# Substitutions in an antibody Fv against Mpe_A2093

The starting design is an antibody Fv that sits across the strands of its target, the UPF0225 protein Mpe_A2093 from Pseudomonadota.

Target: MVPDAKHAPLPCPCGRPAYDRCCGRHVGTALPAPDAETLMRSRYSAFVLDRREHLLATWHASTRPAAIEPPPPGLRWLGLEVRQHRLTGPDAAEVEFVARSKLAGRAHRLHERSRFVRDQGRWFYLDGEIDPPVAG

Starting design: VH: QVQLVQSGAEVKKPGASVKVSCKGSGYTFTDSRMHWVRQAPGQRLEWIGEIYPKKGKTRYNQKFKGRVTLTVDISASTAYMELSSLRSEDTAVYYCAREVRHPSALDIWGQGTLVTVSS VL: DVVMTQSPLSLPVTPGEPASISCRSSQSLFYGMKGSALNWYLQKPGQSPQLLIYGAANRFSGVPDRFSGSGSGTDFTLKISRVEAEDVGVYYCMQSFSDEYTFGQGTKVEIK

Co-folded model of the target and the binder:
């Protein structure tokens, strides 16, 4: 086995070391995320990789948009910071995060507290509050 | 059924203040930001500001430059907009409107409160 | 200060025919994972505004499917595939991208 192989694992867009052992386990696969944070990370990675089918498939039907807007040319994702993940009930959770991007020289910071529900054993994104007050 | 009910029409003189109330029902009042929007006769809608009831945090249109104060009474599920130093150009219908959690859109509006400023 | 410009400002229509309203912003409204921060409202005569479209293209709950929104960046369109008498009123686009929300001038849709 060659320890200096030039085929190192690709880092996950969500900030973890290996995509194929992280978000890549769920994006474009039949393997459901085991919790809301894992789902949220996979959705961020799907935005980075323009995997709109994953975004729609993981969006709860009660709030799902008809289509996902394609990324504008030149959009760059700068990173994800997950700040809090908590269960709000046996089949409900919240994930608070900051996602950063840049377009046409302008940085954009999205701070969201997102709601997730588990429905028939699968987690779905519901909606989120932008610029939530500081969590206690 | 989600509902926003506003206080009745007001007639004020220049220099006075007005305080318009907006009572929410049919939802958890502290879960949603409340916005205020006005419409002068024949004019476009104009955003005044927002308040997040849970923390009392506000954000204002700079045009109103310290003349507007947004407050809430959580126990009464009621938001208030106070506008001071009234001018004739403040004559408008004033609306409260609830923000949905996703996206930042105003899904439920009050019936509007006509404020008339005349000498 | 994000300036929203609608055209036309007056739109006489024949019932059963399509209608199209343009909205242009002075800067991009792309809001990352939230899409475009552009919403459409209808204010019927004597009524409060009501939400039609959010995020540029998403119909709000209960809005008939004859209404559709499209566009991205700075250029957005609201279409009514077949206008009905109940669709008369003033249509507004609104941006929620910046710290101060702004509306377009409004497009008055009337039956001719």

Numbering is sequential along each chain. In CDR-L1, light M33 nestles among target Y44, F47, W77, F97 and L110, while light K34 forms a salt bridge with target E112. Heavy R33, Y52 and R101 meet an acidic stretch around target D127 and E129.

All structures and binding changes here come from a model's assessment of each variant's interface, not from measurement. Each round starts from the baseline, the best design so far, and substitutions carry forward only where stated.

## Round 1: light Y31I

What happens when isoleucine replaces this CDR-L1 tyrosine?

Prediction: The modelled interface deteriorates sharply. Light Y31 rests against target H108, L110 and I130, whereas isoleucine finds no lasting partner. The pose shifts, and heavy R33 and Y52 lose their bonds to target E129, suggesting that the damage spreads beyond the loop.

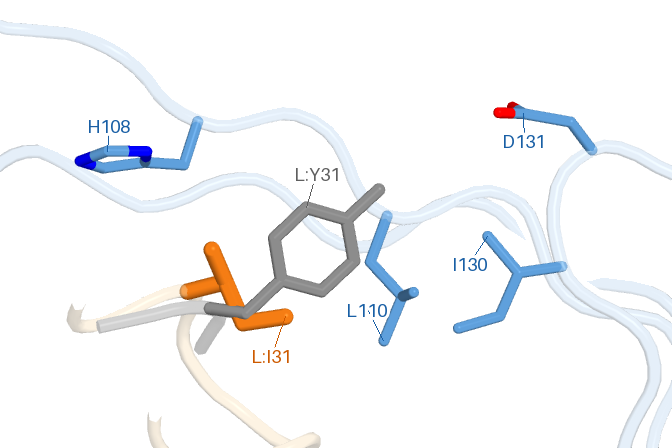
Light Y31I near target H108, L110 and I130, with the old side chain gray, the new one orange and target residues blue. These views use one predicted model apiece and draw its polar contacts as dashes; only those that persist from model to model count as bonds in the text.

## Round 2: heavy Y52W and K55M

How does a more hydrophobic CDR-H2 fare?

Prediction: Predicted binding is essentially unchanged. Tryptophan gives up the tyrosine's hydrogen bond to target E129 and lies against D131 and P133. Methionine touches target P133 much as lysine does.

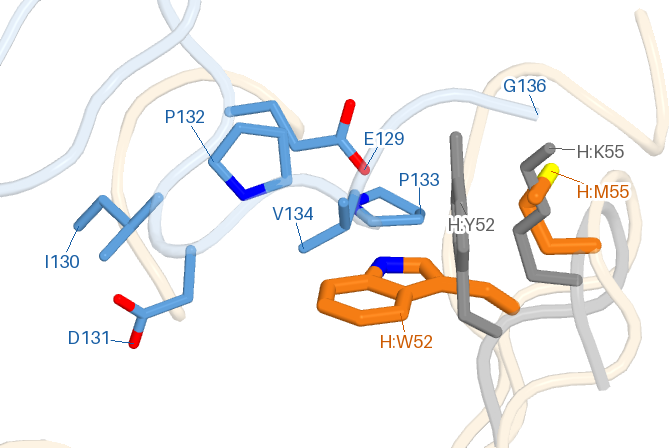
Heavy Y52W and K55M beside target E129, D131 and P133.

## Round 3: heavy Y52R and K55Y

What about arginine and tyrosine at those positions?

Prediction: Predicted binding is improved, and both substitutions join the baseline. Heavy R52 replaces a hydrogen bond to target E129 with a salt bridge and also bonds to the D131 backbone. Heavy Y55 keeps the contact with target P133 and adds hydrogen bonds to R113 and E129. Although heavy R33 loses its own salt bridge, the new polar network probably suits this acidic stretch better.

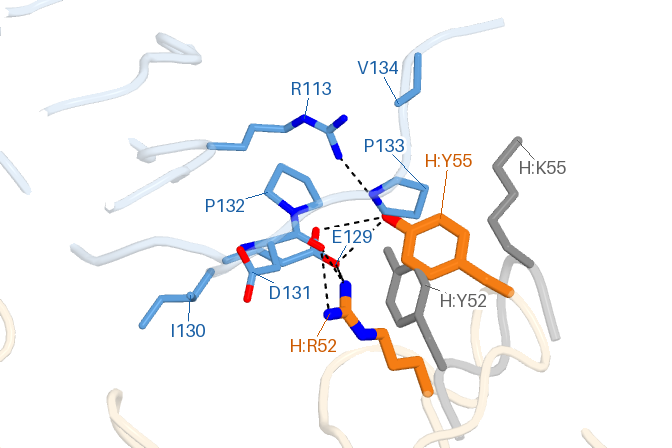
Heavy Y52R and K55Y with target R113, E129, D131 and P133.

## Round 4: light G32P

What does proline do in place of this CDR-L1 glycine?

Prediction: The predicted effect is positive, so proline is carried forward. Glycine only grazes target W77 and H108, while the proline ring fits against both, plus L75 and S101. Neighbouring residues shed some contacts, and light Y31 gains a hydrogen bond to the target R109 backbone. Filling this space, and perhaps stiffening the loop, may explain the gain.

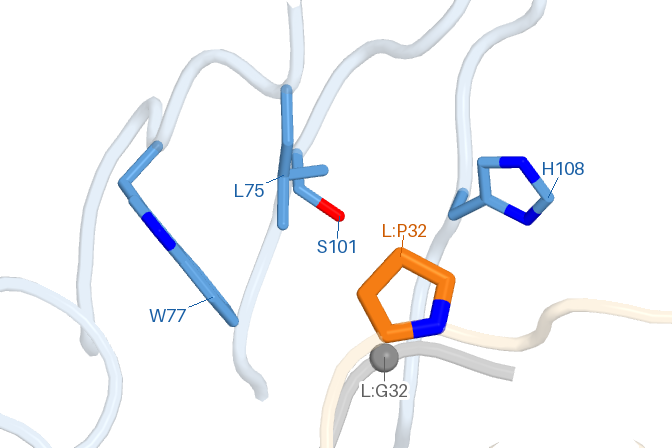
Light G32P among target L75, W77, S101 and H108.

## Round 5: heavy H102G and light K34Y

What if CDR-H3 loses a ring and CDR-L1 gains one?

Prediction: The pair is predicted to be harmless. Glycine gives up the histidine's packing against target W59 and D127. Light Y34 trades the salt bridge to target E112 for a hydrogen bond and reaches I130, so gains and losses may cancel.

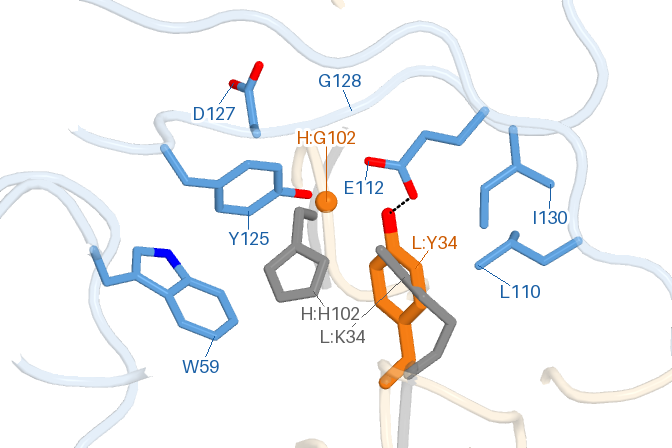
Light K34Y and heavy H102G near target W59, E112, D127 and I130.

## Round 6: heavy R52K and light Y54G

What follows from swapping arginine for lysine while removing a framework tyrosine?

Prediction: Predicted binding is reduced. Heavy K52 retains the arginine's hydrogen bonds to the backbone of target I130 and D131, but not its salt bridge with E129. Light Y54 only brushes target R64 and P65, and glycine loses even that. The missing bridge is a plausible cause, though neither substitution is tested alone.

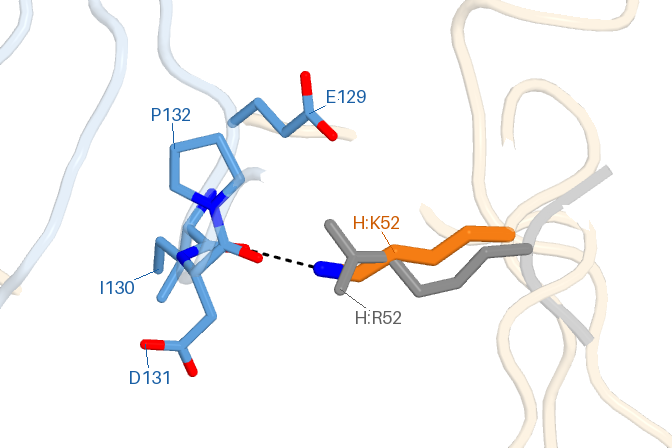
Heavy R52K beside target E129, I130 and D131.

## Round 7: heavy Y55H, light P32M and light Y54M

How do a histidine and two methionines affect the interface?

Prediction: The modelled interface holds about level. Heavy H55 stays against target P133 but loses the tyrosine's bond to E129. Light M32 leaves target L75 and spreads farther along the strands, reaching A99 and L110, which may compensate. Light M54 has no stable contact.

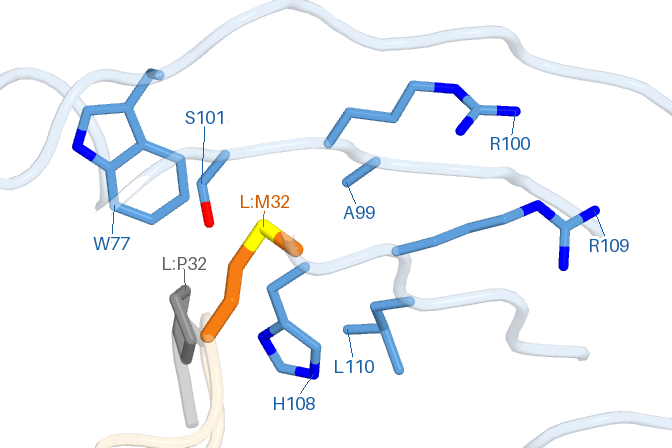
Light P32M with target W77, A99, S101, H108 and L110.

## Round 8: heavy R52Y, heavy H102R and light M33F

What if tyrosine returns to CDR-H2 alongside a new arginine and phenylalanine?

Prediction: The predicted effect is strongly negative. Heavy Y52 offers target E129 a hydrogen bond instead of a salt bridge, and heavy Y55 loses hold of that glutamate. Heavy R102 meets target I130 rather than W59 and D127. Light F33 keeps the methionine's partners, though its rigid ring may fit them less well. The blame could be shared.

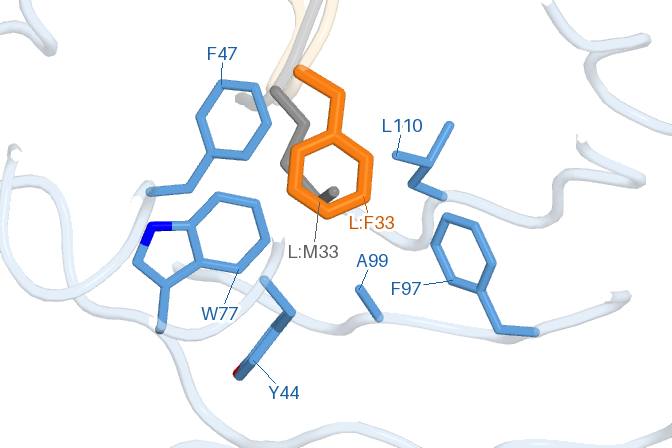
Light M33F among target Y44, F47, W77, F97 and L110.

## Round 9: heavy P103K and light K34Y

How does this tyrosine fare when paired with a CDR-H3 lysine?

Prediction: Predicted binding stays about the same. Heavy P103 has no regular partner, and lysine merely skims target I130. Light Y34 again exchanges the salt bridge with target E112 for a hydrogen bond and extra packing, suggesting that the charge is dispensable.

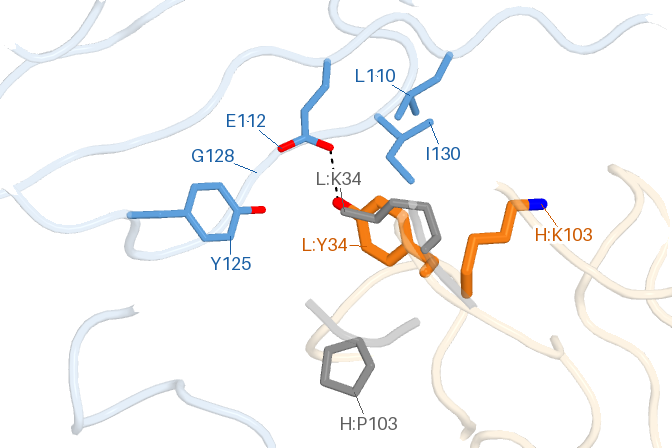
Light K34Y and heavy P103K near target L110, E112 and I130.

## Round 10: light Y31L and F60A

What happens when two aromatic residues become aliphatic?

Prediction: The predicted effect is neutral. Leucine loses the tyrosine's contacts with target R109 and L110, while light position 60 stays disengaged. The tyrosine thus appears unnecessary in this baseline. The contrast with round 1 could reflect isoleucine's branching near the backbone or the proline now next door, but the contacts do not settle it.

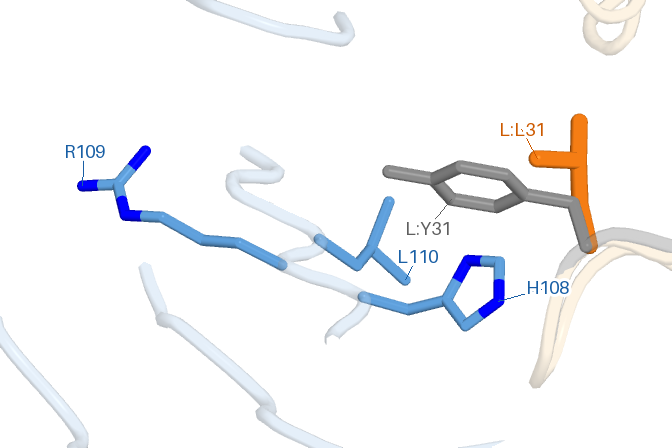
Light Y31L beside target H108, R109 and L110.

## Round 11: heavy D31Y, light M33V and light S36Y

What comes of two new tyrosines and a valine in place of methionine?

Prediction: Predicted binding is greatly reduced. The shorter light V33 touches target F47, W77 and L110 but no longer reaches Y44 or F97. Light Y36 leans on target E69 without the serine's hydrogen bonds, and heavy Y31 loses a faint contact with target R115. An underfilled pocket and the lost bonds are both likely contributors.

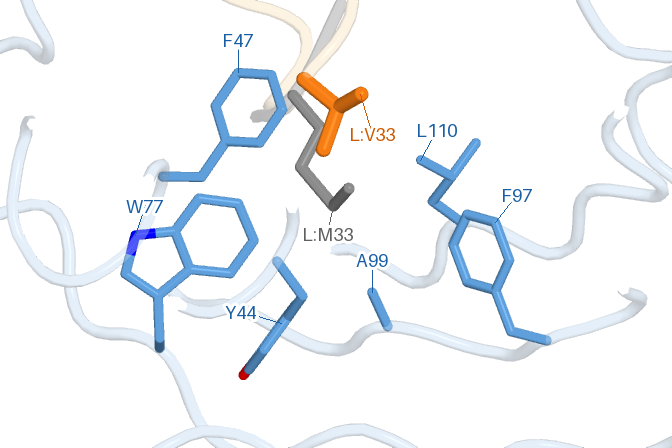
Light M33V among target Y44, F47, W77, F97 and L110.

## Round 12: heavy K54E

Does reversing a charge in CDR-H2 matter?

Prediction: The substitution leaves predicted binding about unchanged. Heavy K54 lies near the similarly charged target R113. Glutamate removes that pairing but forms no dependable contact, so any repulsion is probably minor.

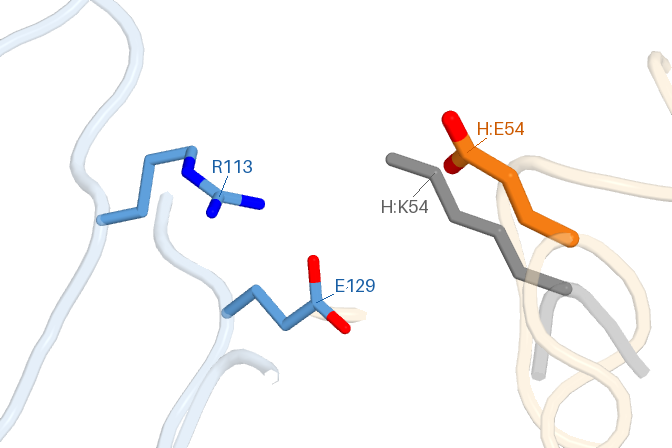
Heavy K54E near target R113 and E129.

## Round 13: heavy S104Q, light Y31L and light A57F

How does the leucine fare with larger side chains in CDR-H3 and CDR-L2?

Prediction: The modelled interface improves, and all three enter the baseline. Where serine hardly reaches target I130, heavy Q104 hydrogen bonds to the target G128 backbone. Light F57 settles against target A67 and E69, which alanine does not engage. Light L31 gives up contacts with target R109 and L110, so the gain more plausibly comes from the other substitutions.

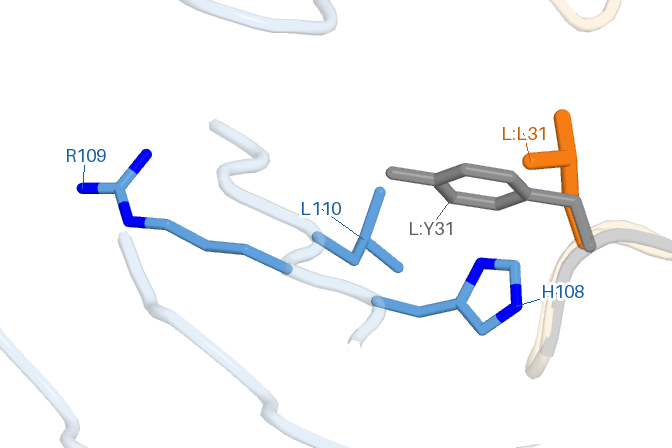
Light Y31L with target H108, R109 and L110.

## Round 14: heavy R33G, light M33F and light F97R

What if phenylalanine enters the pocket while CDR-H1 and CDR-L3 also change?

Prediction: This combination is predicted to be harmful. Heavy G33 loses the arginine's hydrogen bond to the target I130 backbone. Light R97 largely abandons the phenylalanine's packing against target R106 and H108. Light F33 stays in the pocket but touches target A99 instead of F97. Any of these could contribute.

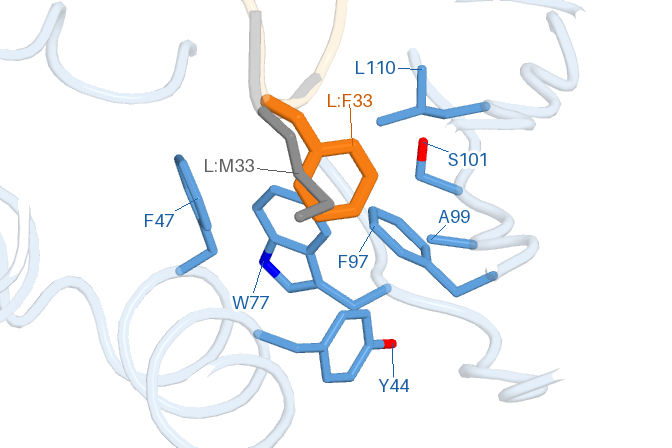
Light M33F among target Y44, F47, W77, F97 and A99.

## Round 15: light P32E, M33Y and S36L

How does CDR-L1 respond to glutamate, tyrosine and leucine together?

Prediction: The modelled interface deteriorates. Light E32 adds hydrogen bonds to target S101 and H108. Light Y33 bonds to target R43 but leaves W77 and L110, and light L36 loses the bonds to target E69. The new polar contacts apparently fail to repay these losses, and a charge beside hydrophobic residues may carry its own cost.

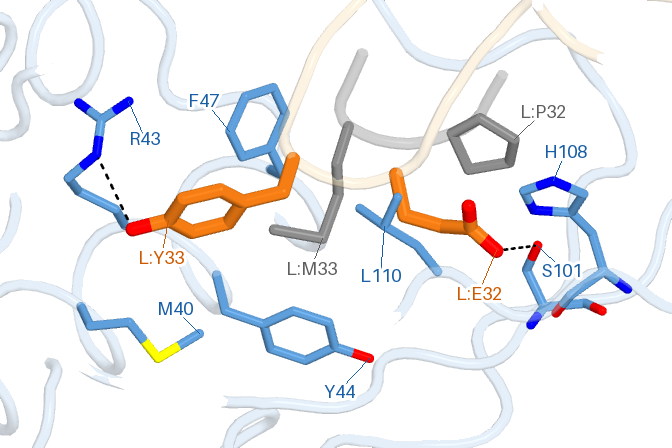
Light M33Y and P32E near target R43, Y44, F47, S101 and H108.

## Round 16: heavy Q104R, light L31P and light K34Y

What do a CDR-H3 arginine, a second CDR-L1 proline and a tyrosine do together?

Prediction: They are predicted to be very harmful. Heavy R104 rests on target I130 and forfeits the glutamine's bond to G128. Light P31 loses a slight contact with target H108. Light Y34 makes the same contacts as in its neutral rounds, which points toward the lost backbone bond or strain from consecutive prolines.

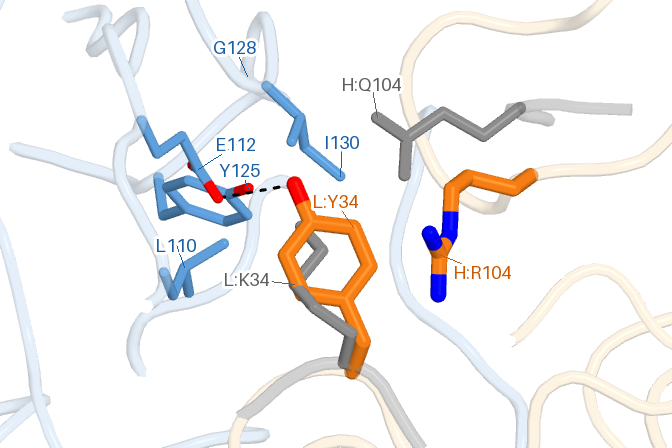
Light K34Y and heavy Q104R with target L110, E112, G128 and I130.

## Round 17: light F57S

What happens when serine replaces this CDR-L2 phenylalanine?

Prediction: Predicted binding is practically unchanged, although the contacts with target A67 and E69 disappear. The ring therefore seems to add little, leaving heavy S104Q as the likeliest, though unproven, source of the gain in round 13.

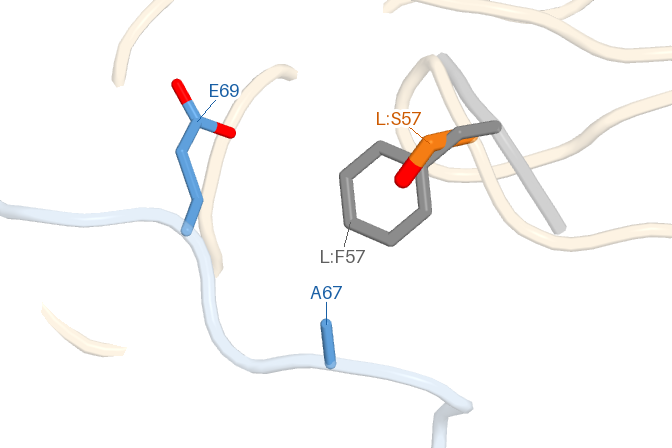
Light F57S beside target A67 and E69.

## Which design comes out best?

The baseline from round 13 is best overall, with a confidently modelled interface and predicted binding greatly improved over the start. It carries heavy Y52R, K55Y and S104Q with light Y31L, G32P and A57F.

Final design: VH: QVQLVQSGAEVKKPGASVKVSCKGSGYTFTDSRMHWVRQAPGQRLEWIGEIRPKYGKTRYNQKFKGRVTLTVDISASTAYMELSSLRSEDTAVYYCAREVRHPQALDIWGQGTLVTVSS VL: DVVMTQSPLSLPVTPGEPASISCRSSQSLFLPMKGSALNWYLQKPGQSPQLLIYGAFNRFSGVPDRFSGSGSGTDFTLKISRVEAEDVGVYYCMQSFSDEYTFGQGTKVEIK

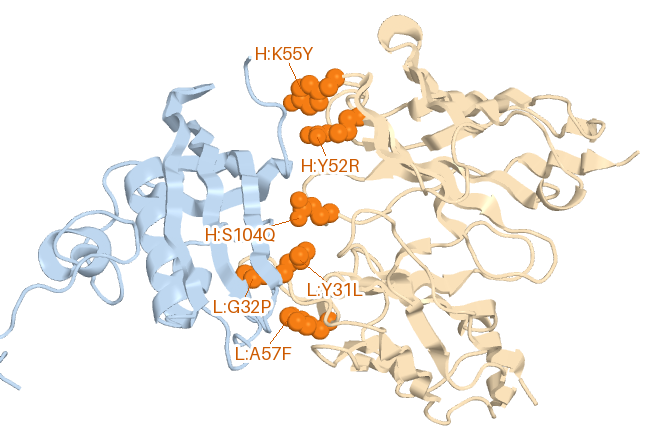
The whole final complex, with the target pale blue, the binder pale orange and side chains that differ from the start as orange spheres.

## What does this target want from a binder?

On the light chain, the predictions favor a flexible, hydrophobic methionine at position 33, filling the pocket of target Y44, F47, W77, F97 and L110. Beside it, light 32 does better with proline than glycine, and methionine appears acceptable. Light 34 can be lysine or tyrosine, both of which bond to target E112, while the small light S36 supplies hydrogen bonds to target E69.

On the heavy chain, they favor hydrogen bond donors along target G128 to D131. Heavy R52 and Y55 engage the target E129 side chain, while heavy R33 and Q104 hold the nearby backbone. Heavy 54 and light 57 and 60 seem to matter little.

The clearest thing to avoid is isoleucine at light 31, at least in the starting loop. Leucine is tolerated there in later baselines, while proline is suspect. The predictions also disfavor valine or aromatic residues at light 33, bulky residues at light 36, and substitutions that break the polar bonds of heavy R33, R52 or Q104, although these warnings all come from combined substitutions.